Mutating a minibinder against pyruvate formate lyase II activase

The target was pyruvate formate lyase II activase from Enterobacteriaceae, possibly a single domain of it: MQAEFATRFLQRLRLWGVSCAIETAGDAPASKLLPLAKLCDEVLFDLNIMDATQARDVVKMNLPRVLENLRLLVSEGVNVIPRLPLIPGFTLSRENMQQALDVLIPLNIRQIHLLPFHQYGEPKYRLLGKTWSMKEVPAPSSADVATMREMAERAGFQVTVGG

The starting design was a 78-residue minibinder: MSKRKRVILKVYPAPDGGIEAIAEIRDEEGKVLFSLEFYVRERAPVLEFDLEDEEGFEEALEYVTKKFLEAYRELERR

Predicted complex (target, then binder):
Amino acid sequence: MQAEFATRFLQRLRLWGVSCAIETAGDAPASKLLPLAKLCDEVLFDLNIMDATQARDVVKMNLPRVLENLRLLVSEGVNVIPRLPLIPGFTLSRENMQQALDVLIPLNIRQIHLLPFHQYGEPKYRLLGKTWSMKEVPAPSSADVATMREMAERAGFQVTVGG
Amino acid sequence: MSKRKRVILKVYPAPDGGIEAIAEIRDEEGKVLFSLEFYVRERAPVLEFDLEDEEGFEEALEYVTKKFLEAYRELERR
Repeated sequence: MQAEFATRFLQRLRLWGVSCAIETAGDAPASKLLPLAKLCDEVLFDLNIMDATQARDVVKMNLPRVLENLRLLVSEGVNVIPRLPLIPGFTLSRENMQQALDVLIPLNIRQIHLLPFHQYGEPKYRLLGKTWSMKEVPAPSSADVATMREMAERAGFQVTVGG
Repeated sequence: MSKRKRVILKVYPAPDGGIEAIAEIRDEEGKVLFSLEFYVRERAPVLEFDLEDEEGFEEALEYVTKKFLEAYRELERR
């Protein structure tokens, strides 16, 4: 019911000349997500942790479904902009960045956003549930952010930091 | 000089296997200026409508869309 309502709502906004974007981590049924995505100018797609065990255990996320939805949206012609959070002790690593880039390269995605973690910038609610706590996570250093940016640029991506 | 406003639909999974959505109007810095949840019938914090009733569904859709567009138009003037 909510998906049909949201679809009808977006259709009404388009009739009034109001364009929309979607923000999602992609862990939703494809049958609900795809119609909404097709009504929007772009999808801001959050790619968090690329390890399936940590995705399920730390953030209760179905990573296989997320990646399947990512590929589906791209194959359907949706303008997808991946957003990669940089969270020390979690997503901020060369391994995680490389795994994310390896998924994105074959999709011919040319633009990504890097989102450095800030205590005041985002609710940390979804990362709770283990001893590792967002309340004690520092912001990434400028050097760490620069390293991640350089990795993505060398892989051919146009990178925006922050946002 | 008016600043551009952005309309974002935040989409997450729902416990029943569907989705939940929040419609937002944000400024250029990403600050949420207005938000509207699509929980209409049960403990919805904003509106009470019966989405299982076809007439209730259409009434809710019209009301929610009108409220959102009124907010959007007002914020665009600033």

The site combined a target helix, carrying F5, R8, F9, R12, L13 and W16, with an exposed strand edge at A21 to T24. The binder's first strand paired with that edge through V7, L9 and V11, while its helix lay against the target's. Every structure and outcome here was computed, and nothing was measured. Each mutant was compared with the parent, meaning the best design so far, and mutations always refer to the binder.

1. A23L, F57L, E58L and L69D together were predicted to impair binding severely. In the parent, A23 had touched target F9, F57 had covered M1, E4, F5 and R8, E58 had formed a salt bridge with R8, and L69 had rested on L13 and W16. The mutant could not be placed reliably. Losing a charge pair and putting aspartate against hydrophobic residues were both plausible costs.

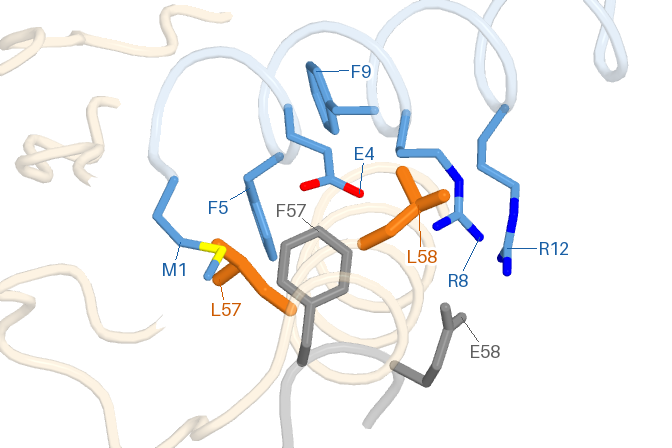
F57L and E58L overlaid on the parent's pose near target F5 and R8, with old side chains gray, new ones orange and target residues blue. In every panel, a dashed line is a polar contact in that particular model; the discussion ignores those that don't recur across predictions.

2. F68M ranked far worse. The phenylalanine had packed against target F9 and L13, whereas methionine reached only F9. The binder's first strand also shifted: V7 traded target C20 for L13 and S19, and V11 lost its hydrogen bond to T24. The ring may have helped position that strand.

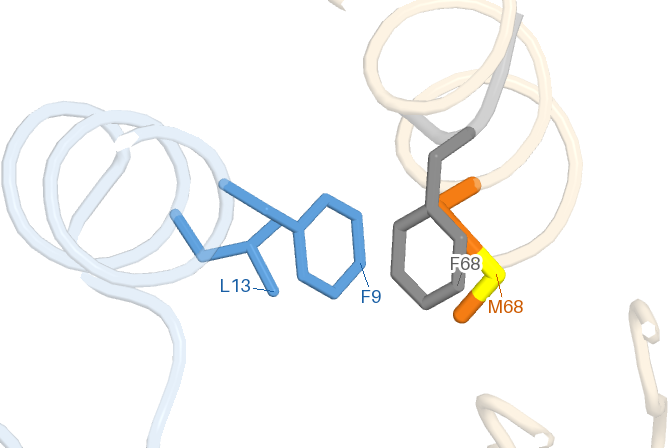
F68M beside target F9 and L13.

3. With L61F, predicted affinity decreased. Phenylalanine touched target F5, R8, F9 and R12 just as leucine had, but the binder's V64 lost contact with F9. The larger ring probably crowded an already filled space.

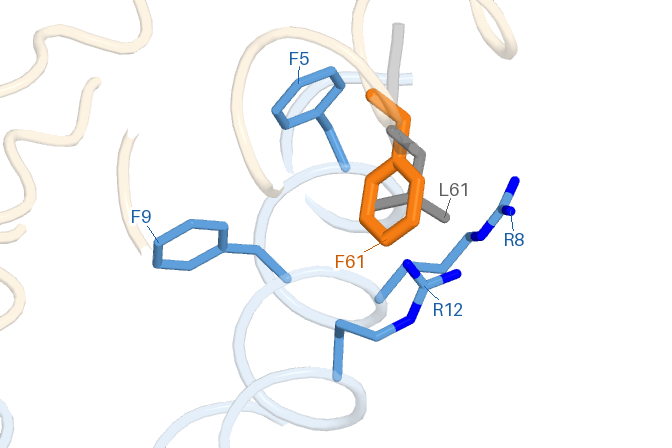
L61F among target F5, R8, F9 and R12.

4. The predicted effect of L9N, I19V, L61Q and L69R was strongly negative, and no dependable complex emerged. L9 had packed on target L10 and L36, and I19 on A3 and K32. Replacing all of L9, L61 and L69 with polar residues presumably left hydrophobic target surface poorly covered, though no single mutation could be blamed.

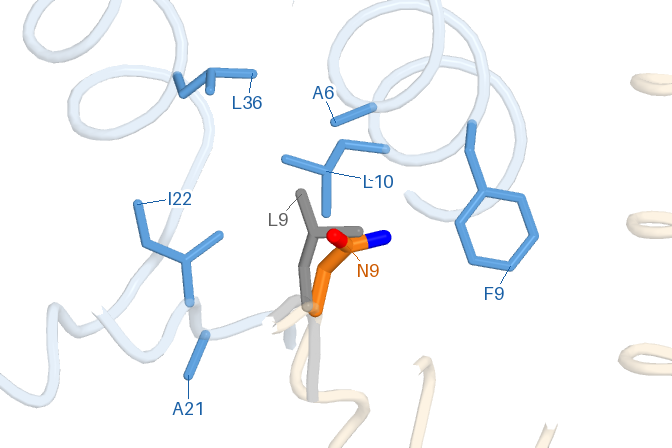
L9N near target L10, I22 and L36.

5. V11N alone was predicted to be highly damaging, leaving the binder's placement uncertain. Valine had packed on target I22 while its backbone bonded to E23 and T24. Asparagine is more polar and less inclined to form a strand, so it may have undermined both packing and pairing.

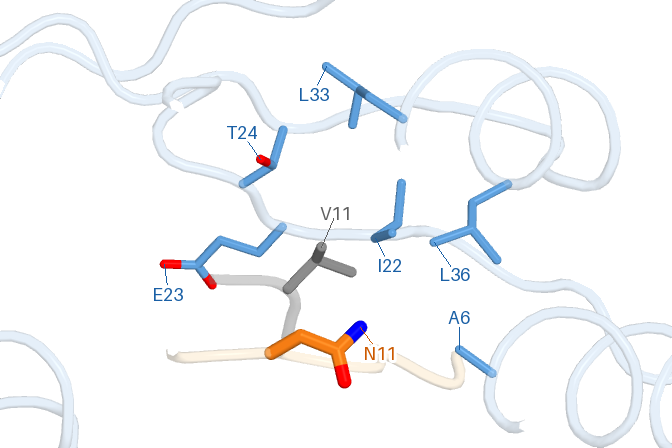
V11N beside target I22, E23 and T24.

6. Combining R26W, L61M, V64M and Y72E sharply decreased predicted affinity. No convincing arrangement was found. The mutant gave up R26's salt bridge to target E23 and Y72's ring against V18, and put flexible methionines where L61 and V64 had covered F5 and F9. Any of these could have contributed.

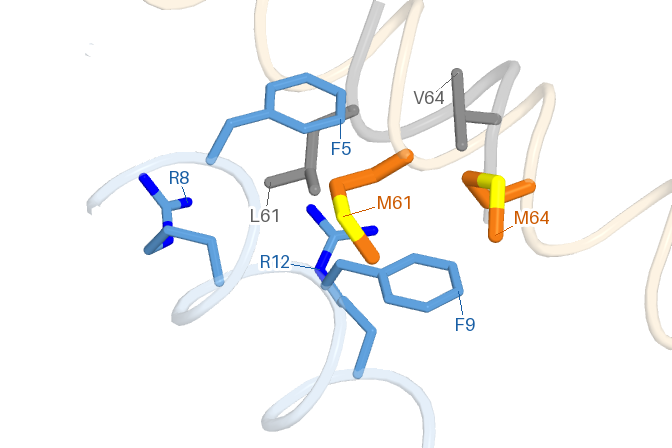
L61M and V64M overlaid on the parent's pose at target F5, R8, F9 and R12.

7. Y12F was predicted to improve binding, and this mutant became the parent. Neither ring made a consistent contact with the target, although the binder's I8 now packed on target E23. Removing the hydroxyl may have subtly adjusted the strand, but the contacts offered no clear explanation.

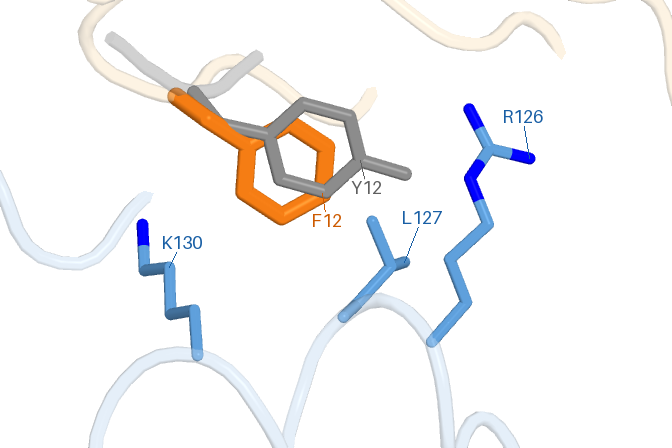
Y12F with target R126, L127 and K130.

8. The mutant with R6Y, L47K, F57L and T65K ranked far below its parent and had no trustworthy pose. R6 had formed a salt bridge with target E42, F57 had covered the start of the target helix, and L47 had made no lasting contact. Lysine at 65 would have faced target R12, so repulsion was one possible cause among several.

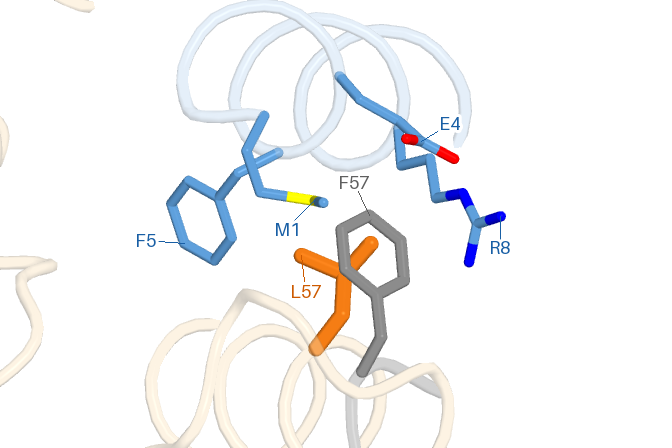
F57L near target M1, E4, F5 and R8.

9. L9F, V11A, F12I and R73Y had a large negative predicted effect. The new ring at 9 added target A6, F9 and I22 to its neighbors, Y73 bonded to the backbone of W16, and position 12 stayed disengaged. However, A11 lost the backbone bonds to target E23 and T24, and the binder's P13 left D27. Extra packing apparently could not offset a loosened strand.

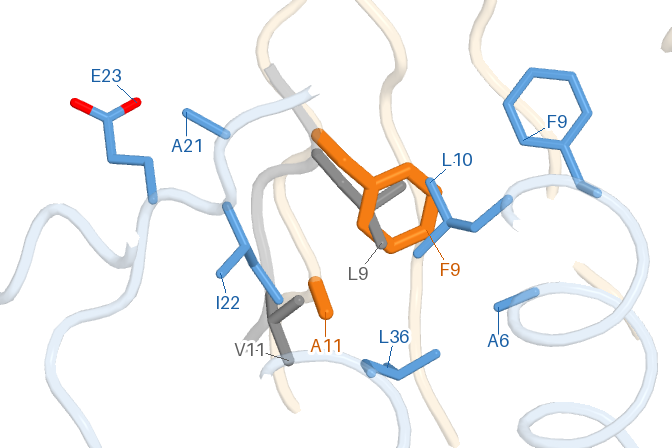
L9F and V11A near target L10, I22, E23 and L36.

10. Y72H was predicted to impair binding greatly. Histidine still touched target V18, but the binder's V7 shifted as in mutant 2, L9 lost target L36, and F38 lost A6. The smaller, more polar ring may have supported this end of the interface less well.

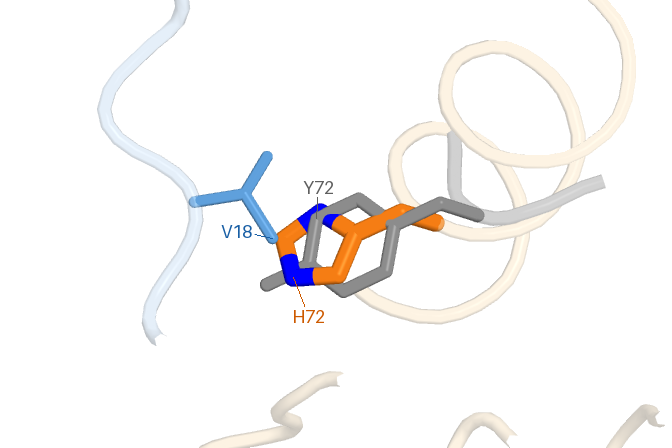
Y72H next to target V18.

11. Predicted affinity fell steeply with E20H, E24Y, L61E and R73I, and the complex could not be modelled with confidence. E20, E24 and R73 had made little or no target contact. That made a charge at 61, against target F5 and F9, the most obvious suspect, although it was not tested alone.

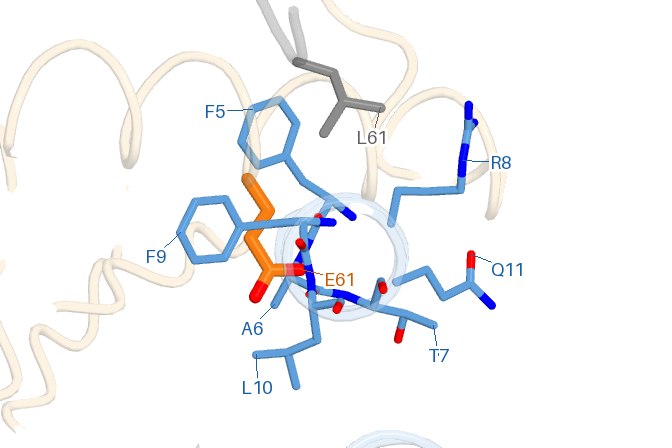
L61E overlaid on the parent's pose near target F5, R8 and F9.

12. E20N, V32A, L51E and L61F together ranked worse. Position 20 still grazed target Q2, 32 stayed clear, 51 still touched M1, and 61 kept its neighbors. The binder's V64 again lost target F9, consistent with the crowding suggested by mutant 3. Its L9 also lost L36, and E58 lost a salt bridge to R12.

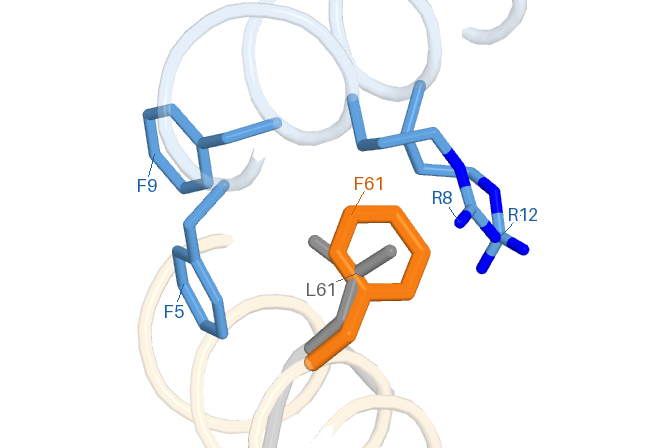
L61F against target F5, R8, F9 and R12.

13. F68M, now on the Y12F parent, was again predicted to be very damaging. This time methionine retained both target F9 and L13, yet the binder's V7 shifted as before and V11 lost its bond to T24. Across both mutants, the ring's shape seemed to matter more than simply reaching L13.

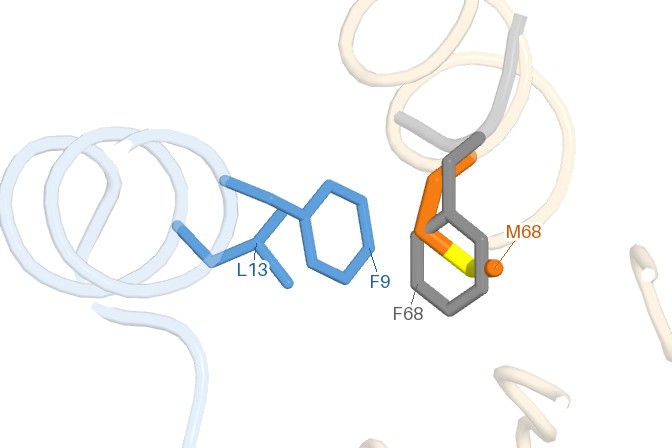
F68M with target F9 and L13.

14. Y39F, L47F, T65S and L69Y were predicted to be advantageous, and all four joined Y12F in the parent. F39 packed on target Q2 and F5, where tyrosine had only brushed Q2, while 47 remained out of steady contact. S65 kept target R12 and added W16, and Y69 kept W16 while exchanging L13 for V18. Better coverage of both ends of the target helix was a plausible reason, but the credit belonged to the set.

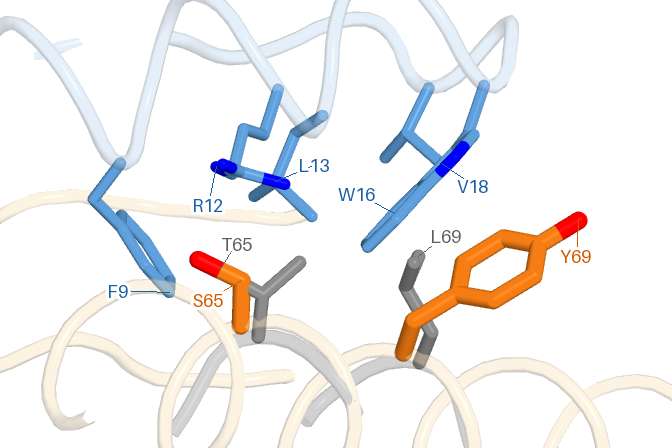
L69Y and T65S near target R12, L13, W16 and V18.

15. E20W ranked far worse. Glutamate had just reached target Q2, and tryptophan found no stable partner. The binder's V11 lost its bond to target T24 and F38 lost A6, suggesting that the bulky ring disturbed neighboring structure, even though an unfavorable approach of binder E24 to target E23 disappeared.

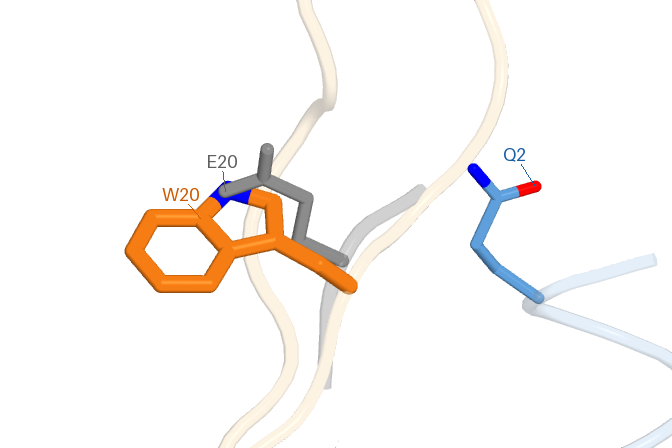
E20W near target Q2.

16. For A21Q, the predicted effect was strongly negative. The binder's alanine had lightly touched target Q2 and A6. Glutamine packed on A6, but the binder's I19 lost target A3. There was probably too little room for a longer, polar side chain.

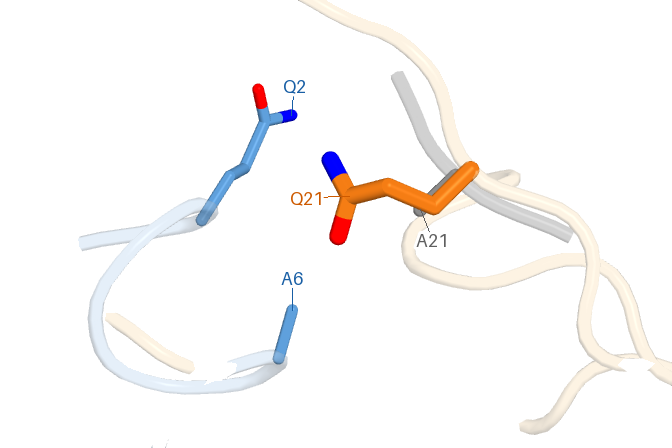
A21Q beside target Q2 and A6.

17. L51F greatly decreased predicted affinity. Leucine had packed on target M1, and phenylalanine kept that contact and added F5, with no losses seen elsewhere. The contacts did not explain the result.

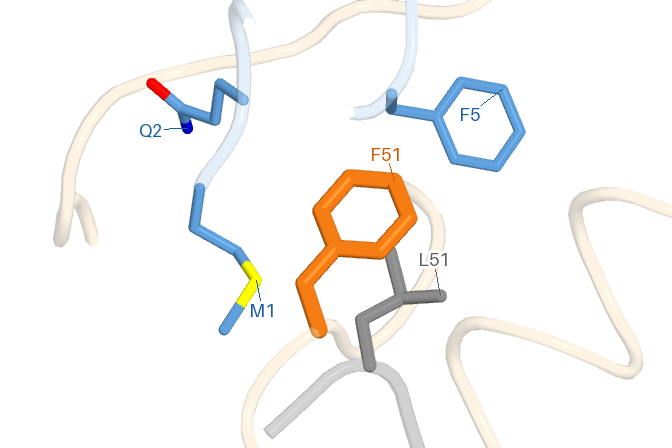
L51F near target M1, Q2 and F5.

18. F12Y, F57W, L61M and F68Y were predicted to impair binding severely. Y12 packed on target K124, W57 added R8, and M61 kept leucine's neighbors. Y68, however, lost target L13, and the binder's V7 shifted as it had with F68M. That echo pointed toward position 68, but the mutant also reversed the favorable Y12F, so the cause remained uncertain.

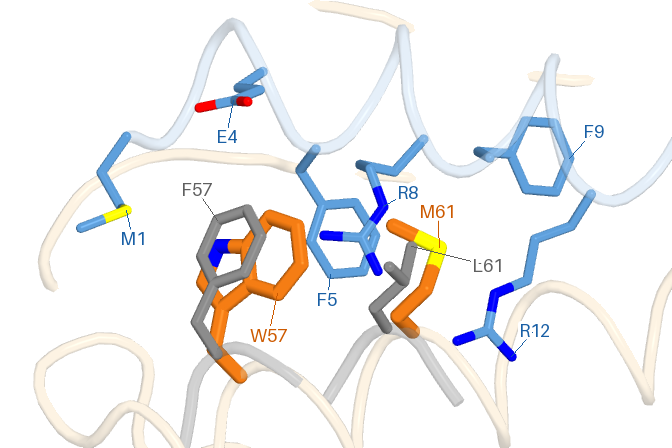
L61M and F57W near target M1, E4, F5, R8, F9 and R12.

The best design was mutant 14, which carried Y12F, Y39F, L47F, T65S and L69Y. It ranked far better than the start and had a confidently predicted interface: MSKRKRVILKVFPAPDGGIEAIAEIRDEEGKVLFSLEFFVRERAPVFEFDLEDEEGFEEALEYVSKKFYEAYRELERR

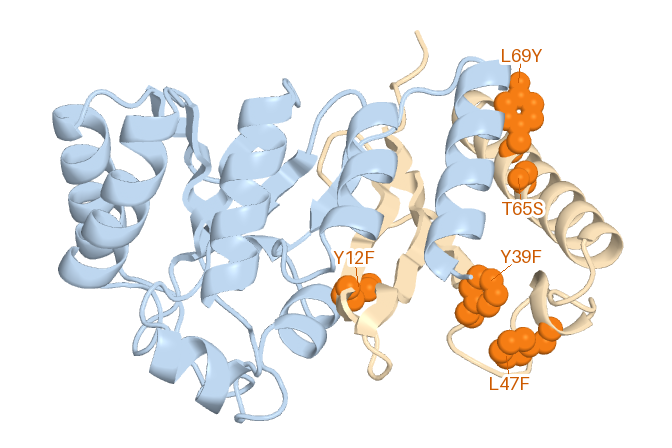
The final complex, with the target pale blue, the binder pale orange and side chains that differ from the start as orange spheres.

For this target, the predictions favor a binder that pairs with the exposed strand while covering the neighboring helix. Binder V7, L9 and V11 carry the pairing along target A21 to T24, and hydrophobic, strand-friendly residues appear to suit them. F38, F57, L61, V64 and F68 cover the helix around target F5 and F9, with leucine preferred over phenylalanine at 61, phenylalanine over methionine at 68, and tyrosine over histidine at nearby 72. Phenylalanine is favored at 12, and F39, F47, S65 and Y69 are favored as a group.

Around the rim, binder R6, R26, E58 and E62 form modelled salt bridges with target E42, E23, R8 and R12, respectively, though none was tested alone. The predictions argue against polar residues at 11, and probably at 9 and 61, and against extra bulk at 20, 21, 51 and 61. They favor keeping the paired strand in place over adding contacts for their own sake.